# Interface edits in a minibinder against a UspA domain-containing protein

The target was a UspA domain-containing protein from Eubacteriaceae.

Target sequence: MKKILIPVDGSEYSDKALESGKKLAKAFDSKVILVHVKDVRFPLYPYEPGNVVDMGSTLQQLVDAAGTHSQKILDKSKEYFADMIDSVETIELEGDPANRLIKFINENDDIDLVIMGSVGISGGIQSFILGSVTNKVLHHIKKPVMVVR

Starting binder sequence: MEVRIEIDGKVLEDGSARLEEKDGKYYLILRDKDGELVLELTKEEYEAIKAFVAYFPPENPELMFALPEVGLEVKFFFEDGKLVVAVREIEQ

Predicted starting complex, target first:
Amino acid sequence: MKKILIPVDGSEYSDKALESGKKLAKAFDSKVILVHVKDVRFPLYPYEPGNVVDMGSTLQQLVDAAGTHSQKILDKSKEYFADMIDSVETIELEGDPANRLIKFINENDDIDLVIMGSVGISGGIQSFILGSVTNKVLHHIKKPVMVVR
Amino acid sequence: MEVRIEIDGKVLEDGSARLEEKDGKYYLILRDKDGELVLELTKEEYEAIKAFVAYFPPENPELMFALPEVGLEVKFFFEDGKLVVAVREIEQ
Repeated sequence: MKKILIPVDGSEYSDKALESGKKLAKAFDSKVILVHVKDVRFPLYPYEPGNVVDMGSTLQQLVDAAGTHSQKILDKSKEYFADMIDSVETIELEGDPANRLIKFINENDDIDLVIMGSVGISGGIQSFILGSVTNKVLHHIKKPVMVVR
Repeated sequence: MEVRIEIDGKVLEDGSARLEEKDGKYYLILRDKDGELVLELTKEEYEAIKAFVAYFPPENPELMFALPEVGLEVKFFFEDGKLVVAVREIEQ
């Protein structure tokens, strides 16, 4: 158990994954990667074709806000590991959370375990039912996933 | 430690589970009195099971992985001091 990946989104579910991940990392002297996927997929604005809107400036403001939010999430998550900070790395990715995590994990074969919260979206959980991101990651990677509820 | 094995929600009578490494390959072997189910694992899955069993996390998490070549999903968790190994078919 040399390297543990913990995706974070600032929710209480990812915070529970941080707690379990820290305990496990201390027990095995593991390195920890904290990953946030900045989702910049913006919805179409409700406007008519030909409307004069400065989409460049509006898009830039949304990108900047997403970057600030992402950094706050990573900073908060990193503070949880303050007593082992030399073993922690933070990474910001951009794109669809599930697909980008899958790509990152498949590109980094030295990851031994992924630790995720059971729910990253609204709704309750049945025995084998997971949040959409967690479920997609589980079924598209070749690494074990520890799910924290 | 007692182990309970569930396959598609049904508890195996007199079930046992073990890990086996043979010829550089890794296996989870689930048995009852009538036979056994042999599941090939990745090294990461094998080592994660060993770590999970040896370290009982206080939050009671679940260790999960998919075995798409055989269409199965495996889950390890603790319930009432027992290690539970639950196996089911991957839906869809």

All structures and binding effects here are model predictions, and experiments might show something different.

## Strand 5 and helix 1

Round 1 introduced F65H in strand 5 of the binder, where the phenylalanine lay against target P144. The edit was predicted to weaken binding greatly and was discarded. The variant could not be placed reliably on the target. Histidine is smaller and more polar than phenylalanine, so the site may depend on the shape and nonpolar character of the original ring.

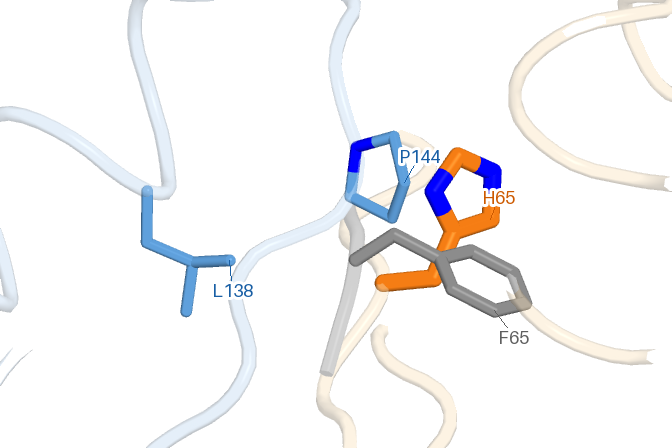
F65H overlaid on the parent pose, with the old side chain in gray, the new one in orange, and target L138 and P144 in blue. Throughout, dashed lines are the polar contacts of just the one model drawn; the text goes by what most predictions agree on, which may be fewer bonds.

Round 2 tested A66M at the next strand position, where alanine only grazed target L138 and H139. Predicted affinity was lower than for the parent sequence, which was retained. No dependable complex emerged, but a long methionine may not fit so close to this target helix.

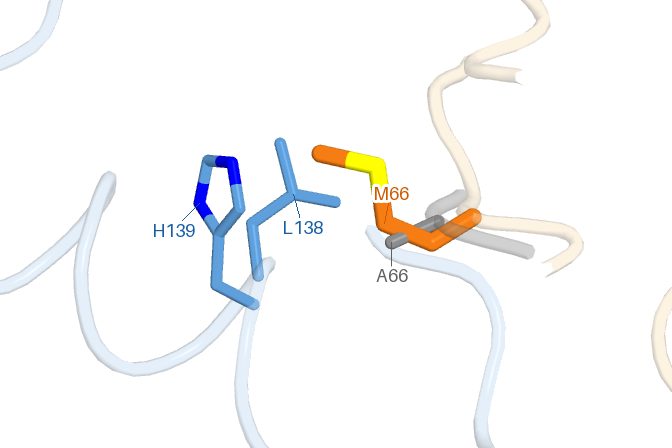
A66M beside target L138 and H139.

In round 3, A66Y replaced the same alanine at the fringe of target L138 and H139. This edit was predicted to be deleterious and was dropped. Its binding mode was uncertain, although the similar results for a flexible chain and an aromatic ring suggested limited room at position 66.

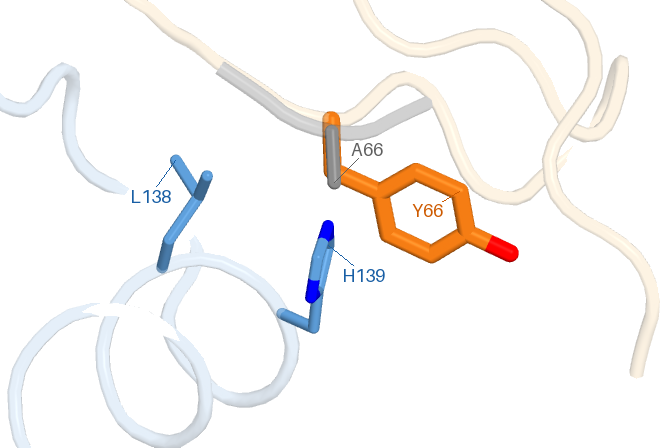
A66Y beside target L138 and H139.

Round 4 made A48L in binder helix 1, where the alanine rested on target P144. Predicted affinity fell sharply, and alanine was kept. The leucine's contacts could not be assigned. A methyl group probably let the helix approach the proline closely, whereas a larger, branched side chain would hold the surfaces apart.

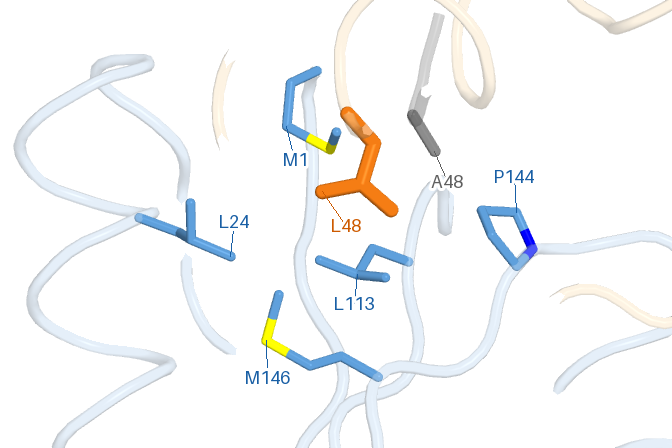
A48L with target M1, L24, L113, P144 and M146.

Round 5 returned to strand 5 with E62Q. The glutamate formed a backbone hydrogen bond with target V147 and lay along target R149, making a salt bridge with it. The edit was predicted to weaken binding and was not carried forward. Glutamine preserves glutamate's size without its charge, but in the absence of a trustworthy structure it was unclear whether charge explained the result.

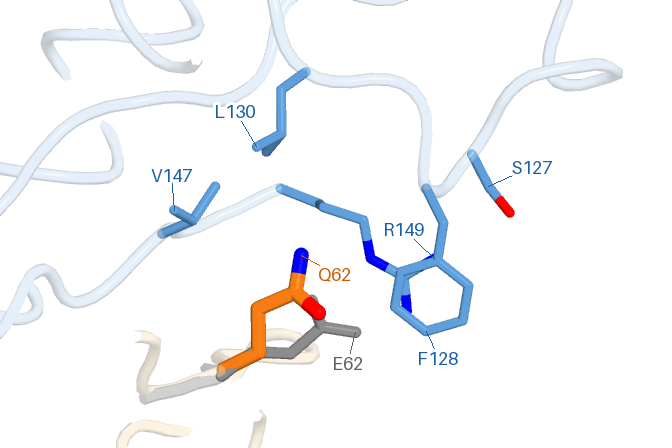
E62Q with target S127, F128, L130, V147 and R149.

Round 6 combined helix and loop edits as F52R/E59N. Binder F52 contacted target M146, and binder E59 formed a salt bridge with target K23. The pair was predicted to be strongly deleterious, leaving the starting design as the parent sequence. No reliable pose was obtained. Placing a charge against nonpolar M146 and removing the salt bridge were both plausible causes, and their effects could not be separated.

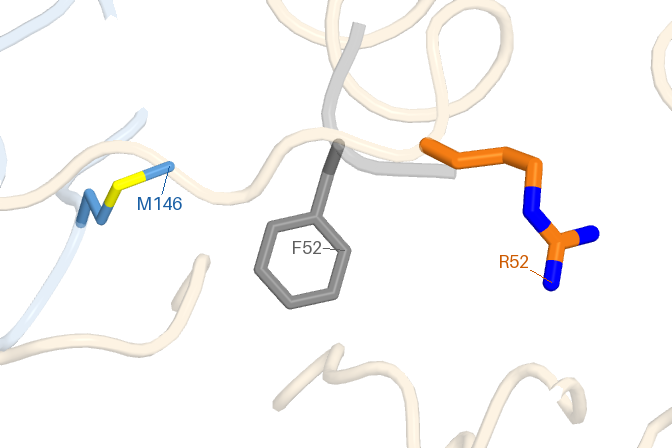
F52R overlaid on the parent pose, next to target M146.

## Helix 1 and strands 6 and 7

Round 7 introduced E45I/F77Y. In the binder, E45 of helix 1 touched target P144, while F77 of strand 6 had no persistent target contact. Together the edits were predicted to strengthen binding, and both entered the parent sequence. I45 kept the contact with P144 and Y77 remained off the interface, while binder E44 and F65 ceased to pack against that proline. Isoleucine may suit the nonpolar proline ring better than glutamate does, but neither edit was tested alone.

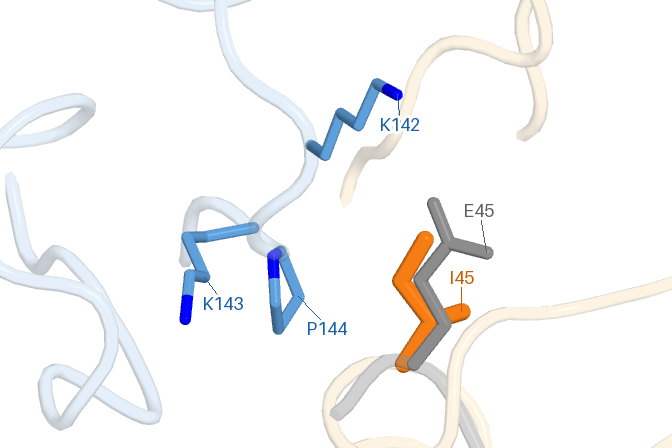
E45I with target K142, K143 and P144.

In round 8, F52D/R88Y altered the helix residue that covered target M146 and a strand 7 arginine that leaned on target F128. Predicted affinity was much lower, and neither edit was kept. The modelled complex was too uncertain to interpret. Variants with either charge at position 52 had now fared badly, consistent with a need for a hydrophobic side chain there, although each also carried another edit.

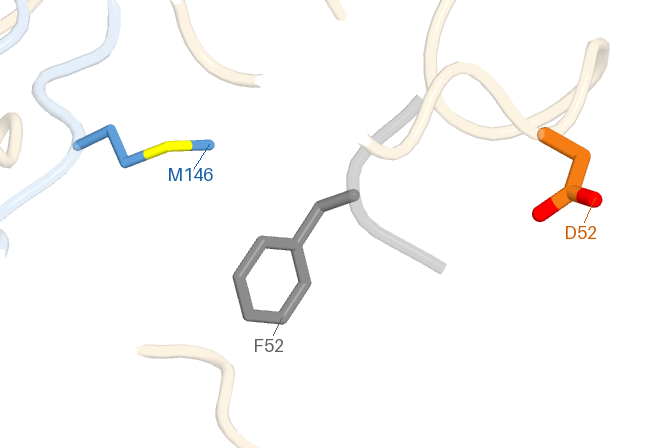
F52D overlaid on the parent pose, next to target M146.

Round 9 tested K75T/V87W. Binder K75, in strand 6, hydrogen-bonded to the backbone of target S127, touched target F128 and sat near the like charge of target R149. Binder V87, in strand 7, only brushed F128. The combination was predicted to be neutral and was not adopted. T75 still touched F128, whereas W87 made no lasting contact. Binder M64 and E73 lost their packing with F128, as did binder E62 with R149. Relief of charge repulsion may have offset the lost hydrogen bond and packing.

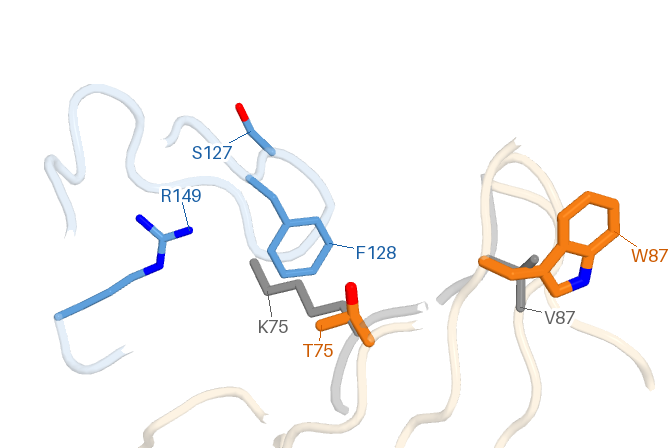
K75T/V87W with target S127, F128 and R149.

## The ends of strand 5 and the flanks of helix 1

Round 10 made P61N at the start of binder strand 5, where the proline sat against target M146. The edit was predicted to strengthen binding greatly and was carried forward. N61 retained the M146 contact and hydrogen-bonded to target S20, and the adjacent binder N60 gained a backbone-to-backbone hydrogen bond with target R149. Elsewhere, binder E44 no longer lay near the like charge of target D112, and binder L63 lost contact with M146. Proline restricts backbone geometry, so its removal may have let the binder extend its pairing along the target strand while also reaching S20.

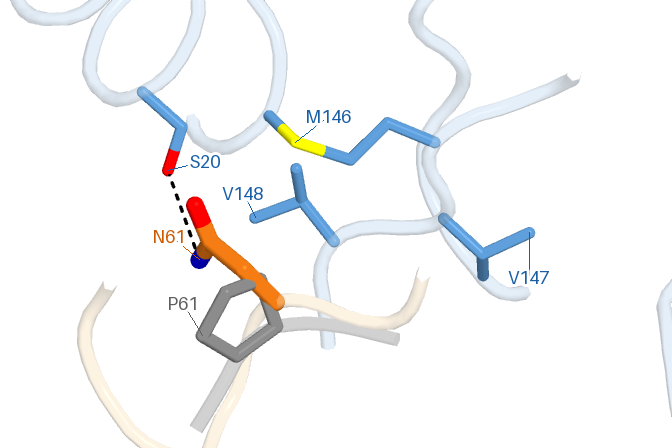
P61N with target S20, M146, V147 and V148.

Round 11 introduced E44R/A66S. In the current parent sequence, E44 of helix 1 packed against target K143 and formed a salt bridge with it, and A66 contacted target H139. Predicted affinity was essentially unchanged, so the parent sequence stood. R44 formed salt bridges with target D109 and D112, hydrogen-bonded to the target backbone at D109 and I111, and touched D112, K143 and P144. S66 and binder Y55 hydrogen-bonded to the backbones of target L138 and L24, respectively, and binder F65 regained P144. These gains may have been cancelled by repulsion between R44 and K143, together with the loss of binder I45 packing on P144 and of a hydrogen bond from binder T42 to target K142.

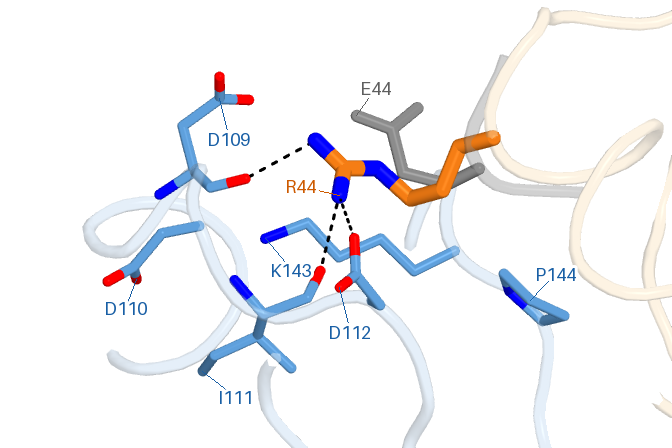
E44R with target D109, D110, I111, D112, K143 and P144.

In round 12, N61M replaced the asparagine that hydrogen-bonded to target S20 and touched target M146. Predicted affinity was higher, and this variant became the parent sequence. M61 packed against both S20 and M146, and binder L63 recovered its M146 contact. The hydrogen bond to S20 thus appeared dispensable. Methionine probably preserved the backbone freedom of asparagine while fitting this partly nonpolar surface better.

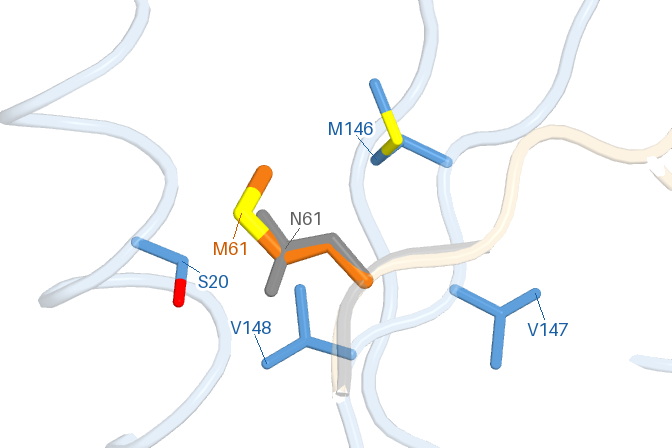
N61M with target S20, M146, V147 and V148.

Round 13 tested A51I/E79Y. Binder A51, in helix 1, lay against target F28, and binder E79, in strand 6, did not engage the target consistently. The edits were predicted to have little effect on binding and were left out. I51 reached target M1 as well as F28, while Y79 found no steady partner. Position 51 seemed to have room for a larger side chain, though the added contact brought no evident benefit in this pair.

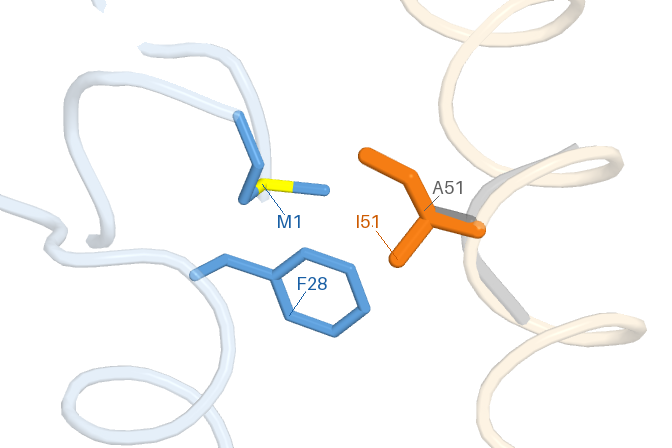
A51I with target M1 and F28.

## Strand 5 and the adjoining loop near target R149

Round 14 made E62I, replacing the glutamate that paired with the backbone of target V147 and formed a salt bridge with target R149. The edit was predicted to be neutral, and glutamate was retained. I62 kept the backbone hydrogen bond and packed against target F128 and R149. Binder N60 gained a hydrogen bond to the R149 backbone, binder K75 was no longer close to that arginine, and binder M61 lost contact with target M146. Nonpolar packing and reduced repulsion may have compensated for the salt bridge. A negative charge was therefore not essential here, despite the result for glutamine in an earlier parent sequence.

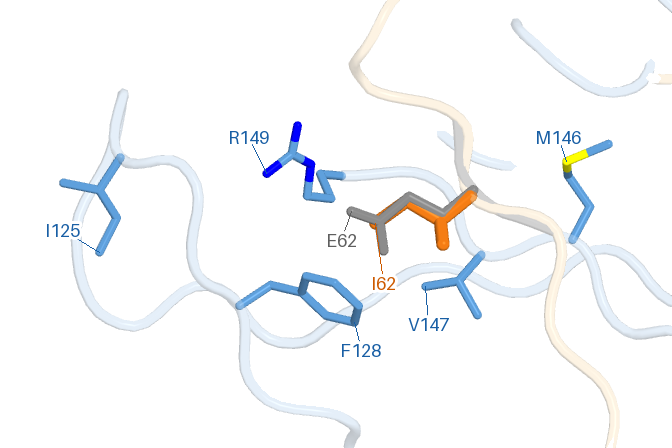
E62I with target I125, F128, M146, V147 and R149.

In round 15, E62D shortened the same residue opposite target V147 and R149. Predicted affinity stayed about level, and the parent sequence was unchanged. D62 preserved the backbone hydrogen bond and the salt bridge but no longer packed along R149, while the backbone of binder E59 gained a hydrogen bond to that arginine. Position 62 apparently could be served by either charge pairing or hydrophobic packing. Glutamine, being uncharged yet polar, may have supplied neither well.

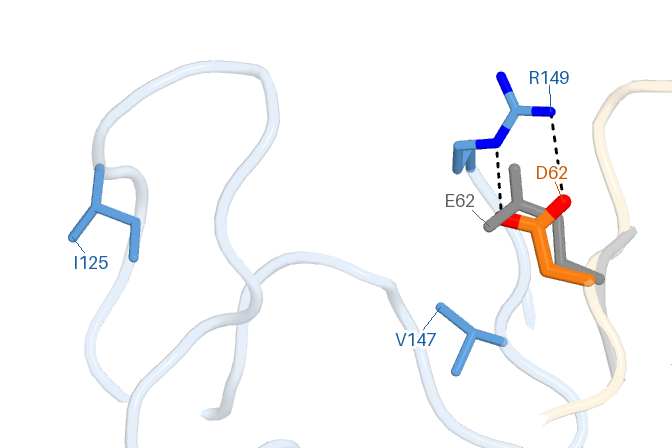
E62D with target I125, V147 and R149.

Round 16 introduced N60D/F65W. Binder N60, in the loop, touched target R149 and shared a backbone hydrogen bond with it, while binder F65 by now only skimmed target L138 and P144. The pair was predicted to weaken binding and was rejected. D60 and W65 made the same contacts as the residues they replaced, and binder M61 additionally reached target L24. The contacts did not explain the decline, which could not be assigned to either edit.

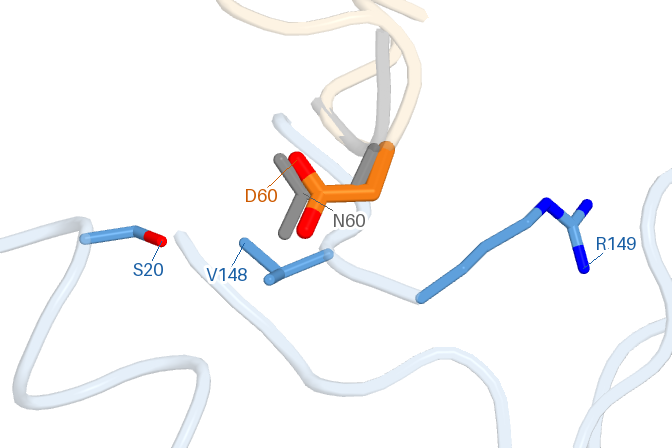
N60D with target S20, V148 and R149.

## The interface as a whole

The best design was the parent sequence from round 12. It differed from the start by E45I/P61M/F77Y and had much higher predicted affinity, with a confidently modelled interface.

Final binder sequence: MEVRIEIDGKVLEDGSARLEEKDGKYYLILRDKDGELVLELTKEIYEAIKAFVAYFPPENMELMFALPEVGLEVKFYFEDGKLVVAVREIEQ

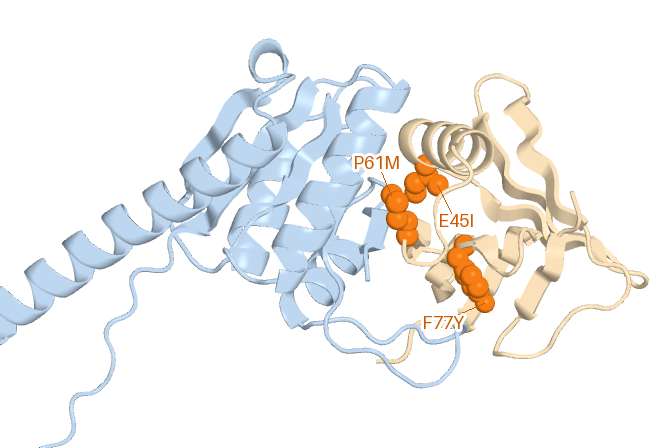
The final complex, with the target in pale blue, the binder in pale orange, and side chains that differ from the start as orange spheres.

The predictions favored a binder that paired its backbone with the target's C-terminal strand and tail, through binder N60, E62 and M64 opposite target R149, V147 and V145. The clearest preference was at binder position 61, facing target S20 and M146, where asparagine was far better than proline and methionine better still. Position 62 accepted an acidic residue or isoleucine.

Hydrophobic side chains surrounded this pairing. Binder F52 and L63 covered target M146, binder M64 met target L130, L138 and V147, and binder I45 and A48 lay on target P144. Binder A51 and Y55 contacted the target helix around F28. Of these, Y55, L63 and M64 were never edited, so their importance was inferred from contacts alone.

The predictions also favored small residues at binder positions 48 and 66 and phenylalanine at 52 and 65. They argued against proline at 61, glutamine at 62, histidine at 65, added bulk at 48 or 66 and, on the evidence of paired edits only, a charge at 52.